# A minibinder against a DUF523 domain protein

A phenylalanine on a target helix is the landmark of this site, the only large, purely hydrophobic ring in a patch bordered by charged residues and a glycine-containing loop. The target is a DUF523 domain-containing protein from Sutterellaceae, and the binder is a 91-residue minibinder that faces it with helices 3 and 4.

Target sequence: MKKERVLVSACLLGYPIRYDGSDKKISDELIDRLKNSAEVISACPEMLGGLPCPRLASEQQSHTGKVIASDGRDISVFFRLGAHETLNICKNYGIRVAVLKSKSPSCGKGFIYDGSFTGQLTKGEGITSRLLSENGIKIFNESEVSQAIEKIRGK

Starting binder: QKEFEEFKKEFEKFREELAKHFGEEAARAAEELMVEAFKNYKEKDEIRIKIIQQFDEVLESSGIPDEELADKFVYRFYRLFQKLQKILESQ

The predicted pose of the binder on its target:
Amino acid sequence: MKKERVLVSACLLGYPIRYDGSDKKISDELIDRLKNSAEVISACPEMLGGLPCPRLASEQQSHTGKVIASDGRDISVFFRLGAHETLNICKNYGIRVAVLKSKSPSCGKGFIYDGSFTGQLTKGEGITSRLLSENGIKIFNESEVSQAIEKIRGK
Amino acid sequence: QKEFEEFKKEFEKFREELAKHFGEEAARAAEELMVEAFKNYKEKDEIRIKIIQQFDEVLESSGIPDEELADKFVYRFYRLFQKLQKILESQ
């Protein structure tokens, strides 16, 4: 039987590709449930856009929407490139559901850091999350894996 | 060699379309930046990052207000940049 495909932020699967070289792996149980329900396609939009690992931390500026690295450089273009690459993967694989890392300037849904580098959150979407959502892909974060599975199954 | 000839044809098509929408100065800048990419393909990520940022800035400074179109051309430049890198690393 043909399985649907799901896009998952690579760090949630244990790949050490976050800006500081760490991961944010979710439990083996959740990974197994995802794999039982769909073929998992991993992506790191920031690296797909040409950013290295490790790299400086970055946050979206609340008033401009630009992505600024902790040294003050505007790196928005790489986030846009990574979003386009991620969307292209989704189109090529027929992906309709994505599980993306929360709070990330690329992948966040609902809330992201506010650009102050002080740990404060604001309402917003990551650059990749917004582009995928605008293209009909349903976004879930790592705390919503069960809801993502229900969506894959057609509920 | 054959891959490089295909790359050149693809880049020329891109250059022609870029010139139509953003002018000859932008097209010339794209050529100069791709030559820089060719010369520096073994260099650190920082040099490659600077090349992409410079092209994005060229389109921002062009005075053409269509951000979506500019993003499409930046993405096409990036894809060509990646193709060039892959060709050169395979030699």

All structures and changes in binding here are computed predictions, not measurements. Each trial mutates the parent sequence, meaning the best design so far, and is compared with it.

## The two contact helices

Do I to L at position 52 and Q to E at position 53 together reduce predicted binding? Yes, sharply. In the parent sequence, binder I52 rests against target V77 and F78, while binder Q53 touches F78 and hydrogen-bonds to the backbone of target D74. The variant cannot be placed reliably on the target. Altered branching at 52 or a negative charge near D74 could be responsible, but this trial cannot separate them.

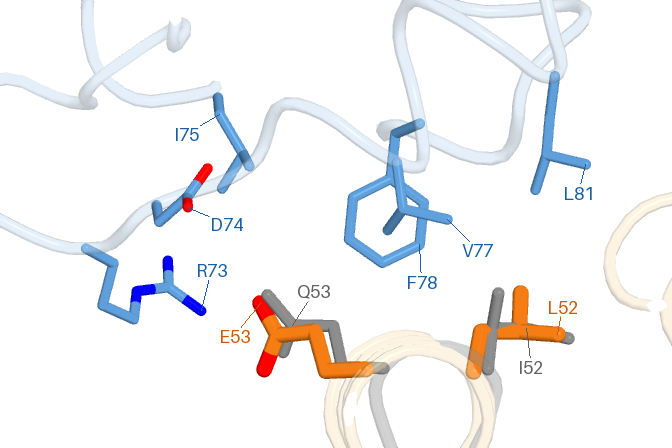
I52L and Q53E near target D74, V77 and F78, with old side chains gray, new ones orange and target residues blue. In every panel, a dashed line is a polar contact in that particular model; a bond that most other predictions lack is treated as absent in the text.

Does Y to D at position 75 weaken or strengthen the predicted grip? It weakens it. Binder Y75 lies across target L81, H84 and E85 and hydrogen-bonds to E85. Aspartate reaches only L81, and binder Y78 loses its bond to the target's L48 backbone. A short acid probably covers too little surface and sits poorly near E85.

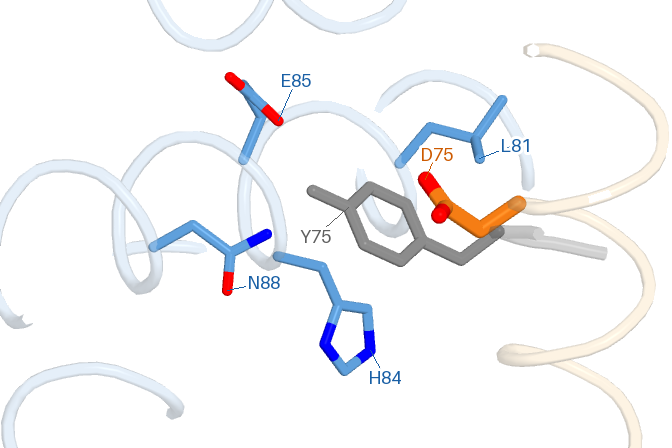
Y75D with target L81, H84, E85 and N88.

Claim: I to Y at position 52 with Q to H at position 53 makes a better binder. Agree or disagree? Disagree; it is predicted to bind far worse. The original contacts with target D74, V77 and F78 give way to an uncertain binding arrangement. Two new rings may crowd F78, though neither mutation is tested alone.

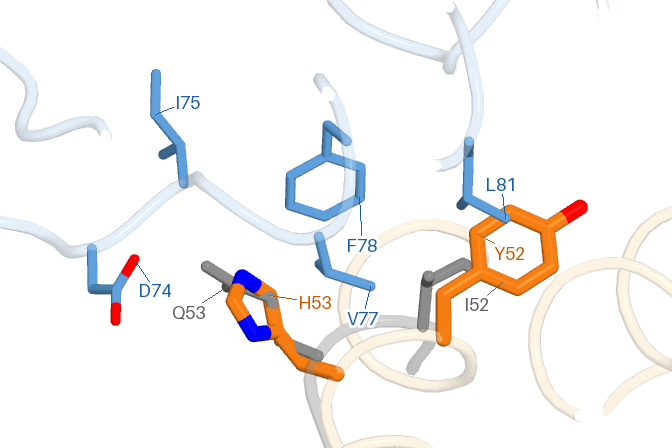
I52Y and Q53H beside target D74, V77 and F78.

## Helix 4 and the target helix

Does V to L at position 74 reduce predicted binding? Yes, it does. Binder V74 only grazes target V77 and L81. Leucine settles against both, but binder Y78 loses contact with target G49. The larger branched side chain may gain its packing at a neighbor's expense.

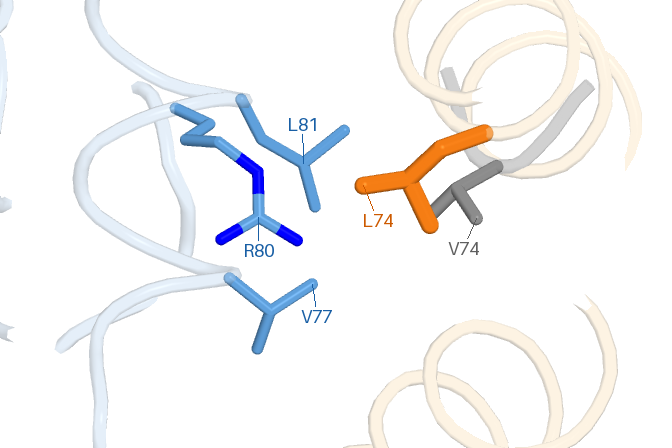
V74L with target V77, R80 and L81.

Does R to S at position 79 loosen or tighten the modelled grip? Neither; it is essentially unchanged. Serine gives up the salt bridge from binder R79 to target E85 and makes no lasting contact, while binder R48 gains one with target G50. The bridge seems dispensable, and the parent sequence stays.

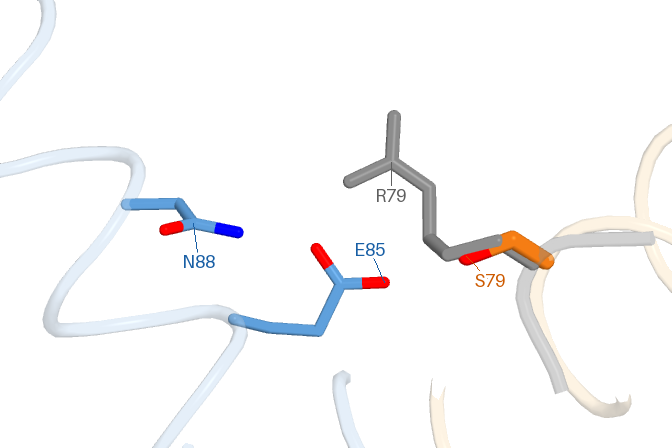
R79S near target E85 and N88.

Claim: Y to E at position 75 with R to E at position 79 improves binding. Agree or disagree? Disagree; predicted binding is much worse. Both original residues engage target E85, and the variant yields no trustworthy complex. Charge repulsion from E85 is a plausible cause, as is losing the tyrosine's cover over target L81 and H84.

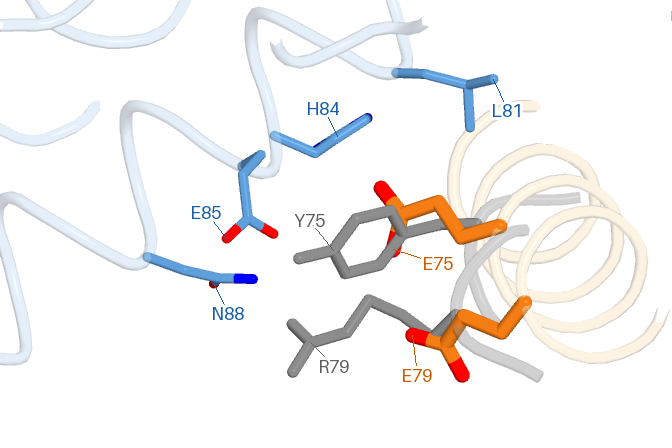
Y75E and R79E with target L81, H84, E85 and N88.

Does V to W at position 74 reduce predicted binding? Yes, severely. Valine's light touch on target V77 and L81 is replaced by a model with no dependable docking position. Tryptophan's rigid double ring is probably too large for the space.

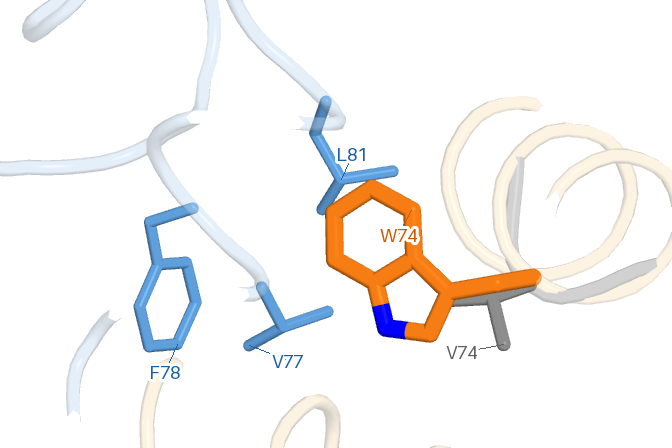
V74W, laid onto the parent sequence's pose, with target V77, F78 and L81.

## Around target V77 and F78

Does I to M at position 49 weaken or strengthen the predicted grip? It strengthens it greatly. Both residues, on binder helix 3, lean against target F78, and the salt bridge from binder R79 to target E85 disappears, so the contacts alone do not explain the gain. Flexible, sulfur-containing methionine may fit the aromatic ring better. M49 joins the parent sequence.

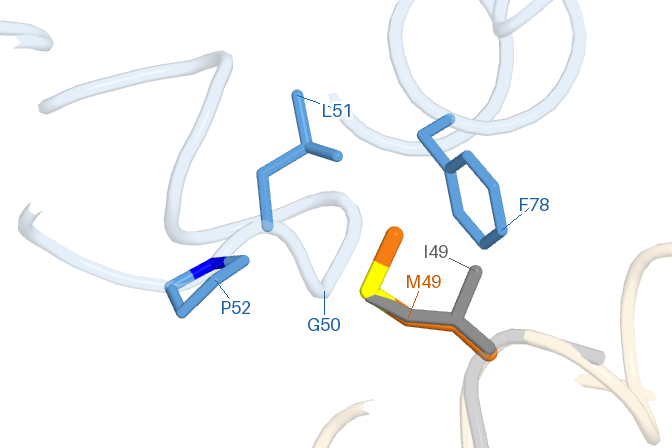
I49M with target G50, L51, P52 and F78.

Claim: D to E at position 56 makes a better binder. Agree or disagree? Disagree; the two are predicted to be about equal. Either acid touches target V77 and forms a salt bridge with target R80, and binder R79 regains its bridge to target E85. The extra length seems tolerated without benefit, so D56 stays.

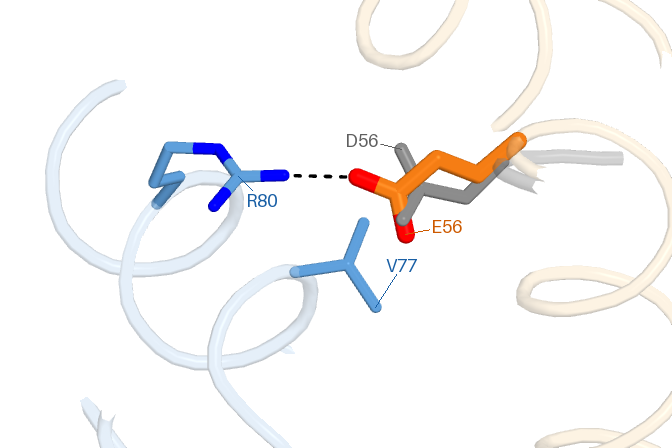
D56E with target V77 and R80.

Does V to M at position 74 reduce predicted binding? No, it increases it. Methionine turns valine's glancing contact with target V77 and L81 into real packing, and binder Y78 gains a hydrogen bond to the target's G49 backbone. An unbranched chain may fill this space without the crowding suspected for leucine and tryptophan, although those were tried before M49 was present. M74 is carried forward.

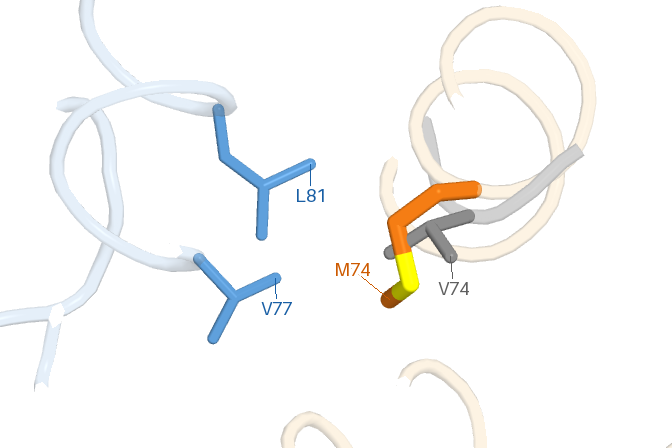
V74M with target V77 and L81.

Does M to K at position 49 weaken or strengthen the expected grip? It weakens it greatly. Lysine still lies against target F78, and binder I52 regains a contact with target V77, but binder Y78 loses its bond to G49. Lysine resembles methionine in shape, so the likely cost is placing a charge in a hydrophobic contact.

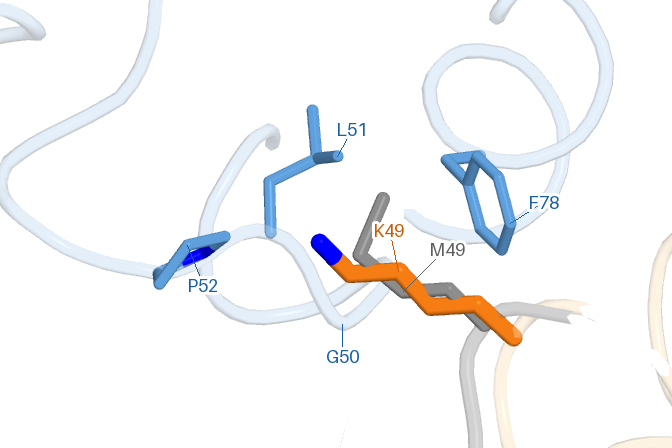
M49K with target G50, L51, P52 and F78.

## Helix 2

Claim: A to V at position 29 improves binding. Agree or disagree? Disagree; predicted binding is about the same. Neither residue at this binder position keeps contact with the target, which probably explains the indifference. Binder I52 picks up target V77, but the mutation is not kept.

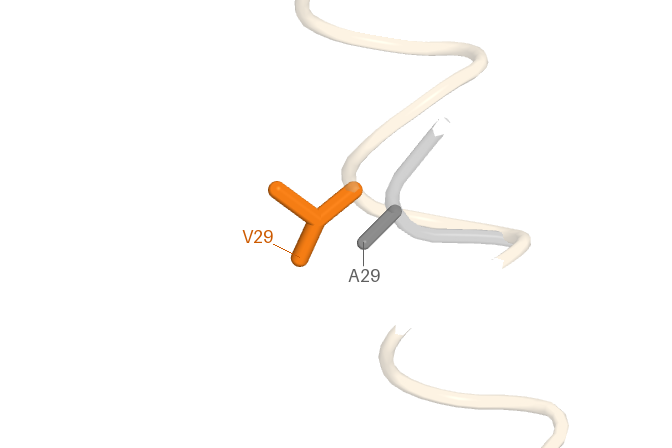
A29V, with no target residue close enough to be drawn.

## The target's loops and adjoining helices

Does Y to L at position 78 reduce predicted binding? Yes, by a wide margin. Binder Y78 hydrogen-bonds to the backbone of target L48, G49 and G50 and rests against G49, L81 and E85. Leucine keeps only the packing on G49 and L81, and new contacts from binder M49 to target L51 and P52 do not compensate. Tyrosine's reach and hydroxyl seem well suited to this stretch of backbone.

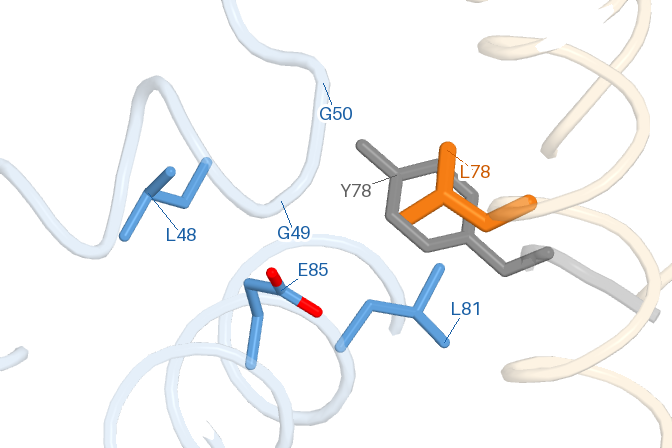
Y78L with target L48, G49, G50, L81 and E85.

Do Q to L at position 53 and E to K at position 60 weaken or strengthen the predicted grip? They strengthen it. Binder L53 gives up glutamine's bond to the target's D74 backbone but stays against F78, while binder K60 brushes D74, which E60 did not steadily reach. Binder M49 gains target P52 and I52 gains V77, though Y78 loses its bond to G49. Better hydrophobic cover or a more complementary charge could be at work, and neither mutation can be credited alone. Both enter the parent sequence.

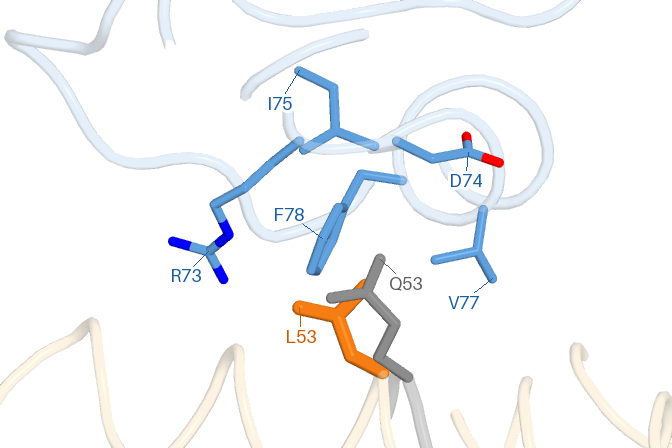
Q53L with target R73, D74, V77 and F78.

Claim: I to R at position 52 makes a better binder. Agree or disagree? Disagree; it is predicted to bind far worse. Arginine keeps target F78 and hydrogen-bonds to the G50 backbone, but leaves V77. Binder D71 also loses a hydrogen bond to target H84 while gaining packing on R80. A long, charged side chain seems a poor substitute for isoleucine's compact hydrophobic fit.

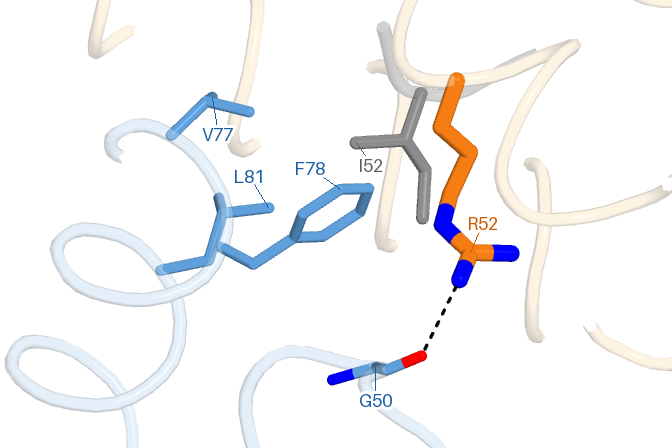
I52R with target G50, V77, F78 and L81.

Do Y to W at position 75 and Y to H at position 78 reduce predicted binding? Yes, heavily. Binder W75 keeps tyrosine's packing, extends it to target N88 and hydrogen-bonds to E85. Binder H78 keeps its packing and the bond to target L48, but loses the bond to G50, and binder D71 again loses its bond to H84. Histidine may be too short or tryptophan too bulky; the trial does not say which.

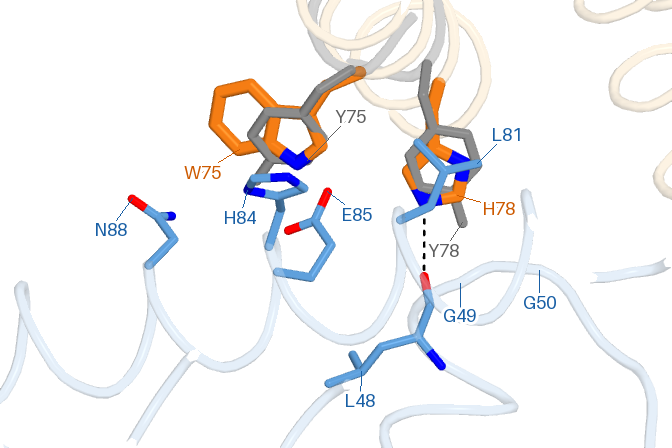
Y75W and Y78H with target L48, G49, G50, L81, H84, E85 and N88.

## The whole interface

The best design overall carries I to M at position 49, Q to L at 53, E to K at 60 and V to M at 74. It is predicted to bind far better than the start, with a confidently modelled interface.

Final binder: QKEFEEFKKEFEKFREELAKHFGEEAARAAEELMVEAFKNYKEKDEIRMKIILQFDEVLKSSGIPDEELADKFMYRFYRLFQKLQKILESQ

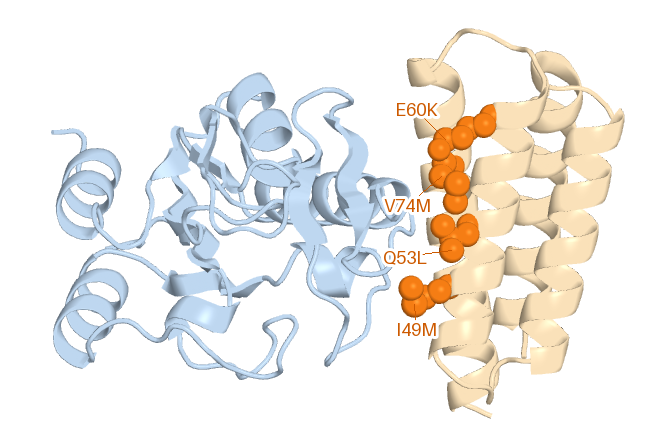
The final complex, with the target pale blue, the binder pale orange and side chains that differ from the start as orange spheres.

The predictions favor well-fitted hydrophobic side chains over target V77, F78 and L81. Methionine is preferred at binder positions 49 and 74, and isoleucine at 52, where every variant tried fared far worse. Leucine at 53 is favored together with lysine at 60.

They also favor tyrosine at binder position 78, bonding to the target's L48 and G50 backbone, and at 75, covering L81, H84 and E85. Binder D56 and D71 pair with target R80 in the final model; glutamate serves equally at 56, and 71 is untested. The salt bridge from binder R79 appears optional.

The models argue against positive charges at binder positions 49 and 52, acids at 75, leucine or tryptophan at 74, and shorter replacements for Y78. Extra contacts alone do not guarantee better predicted binding: the shape and charge of each side chain seem to matter more.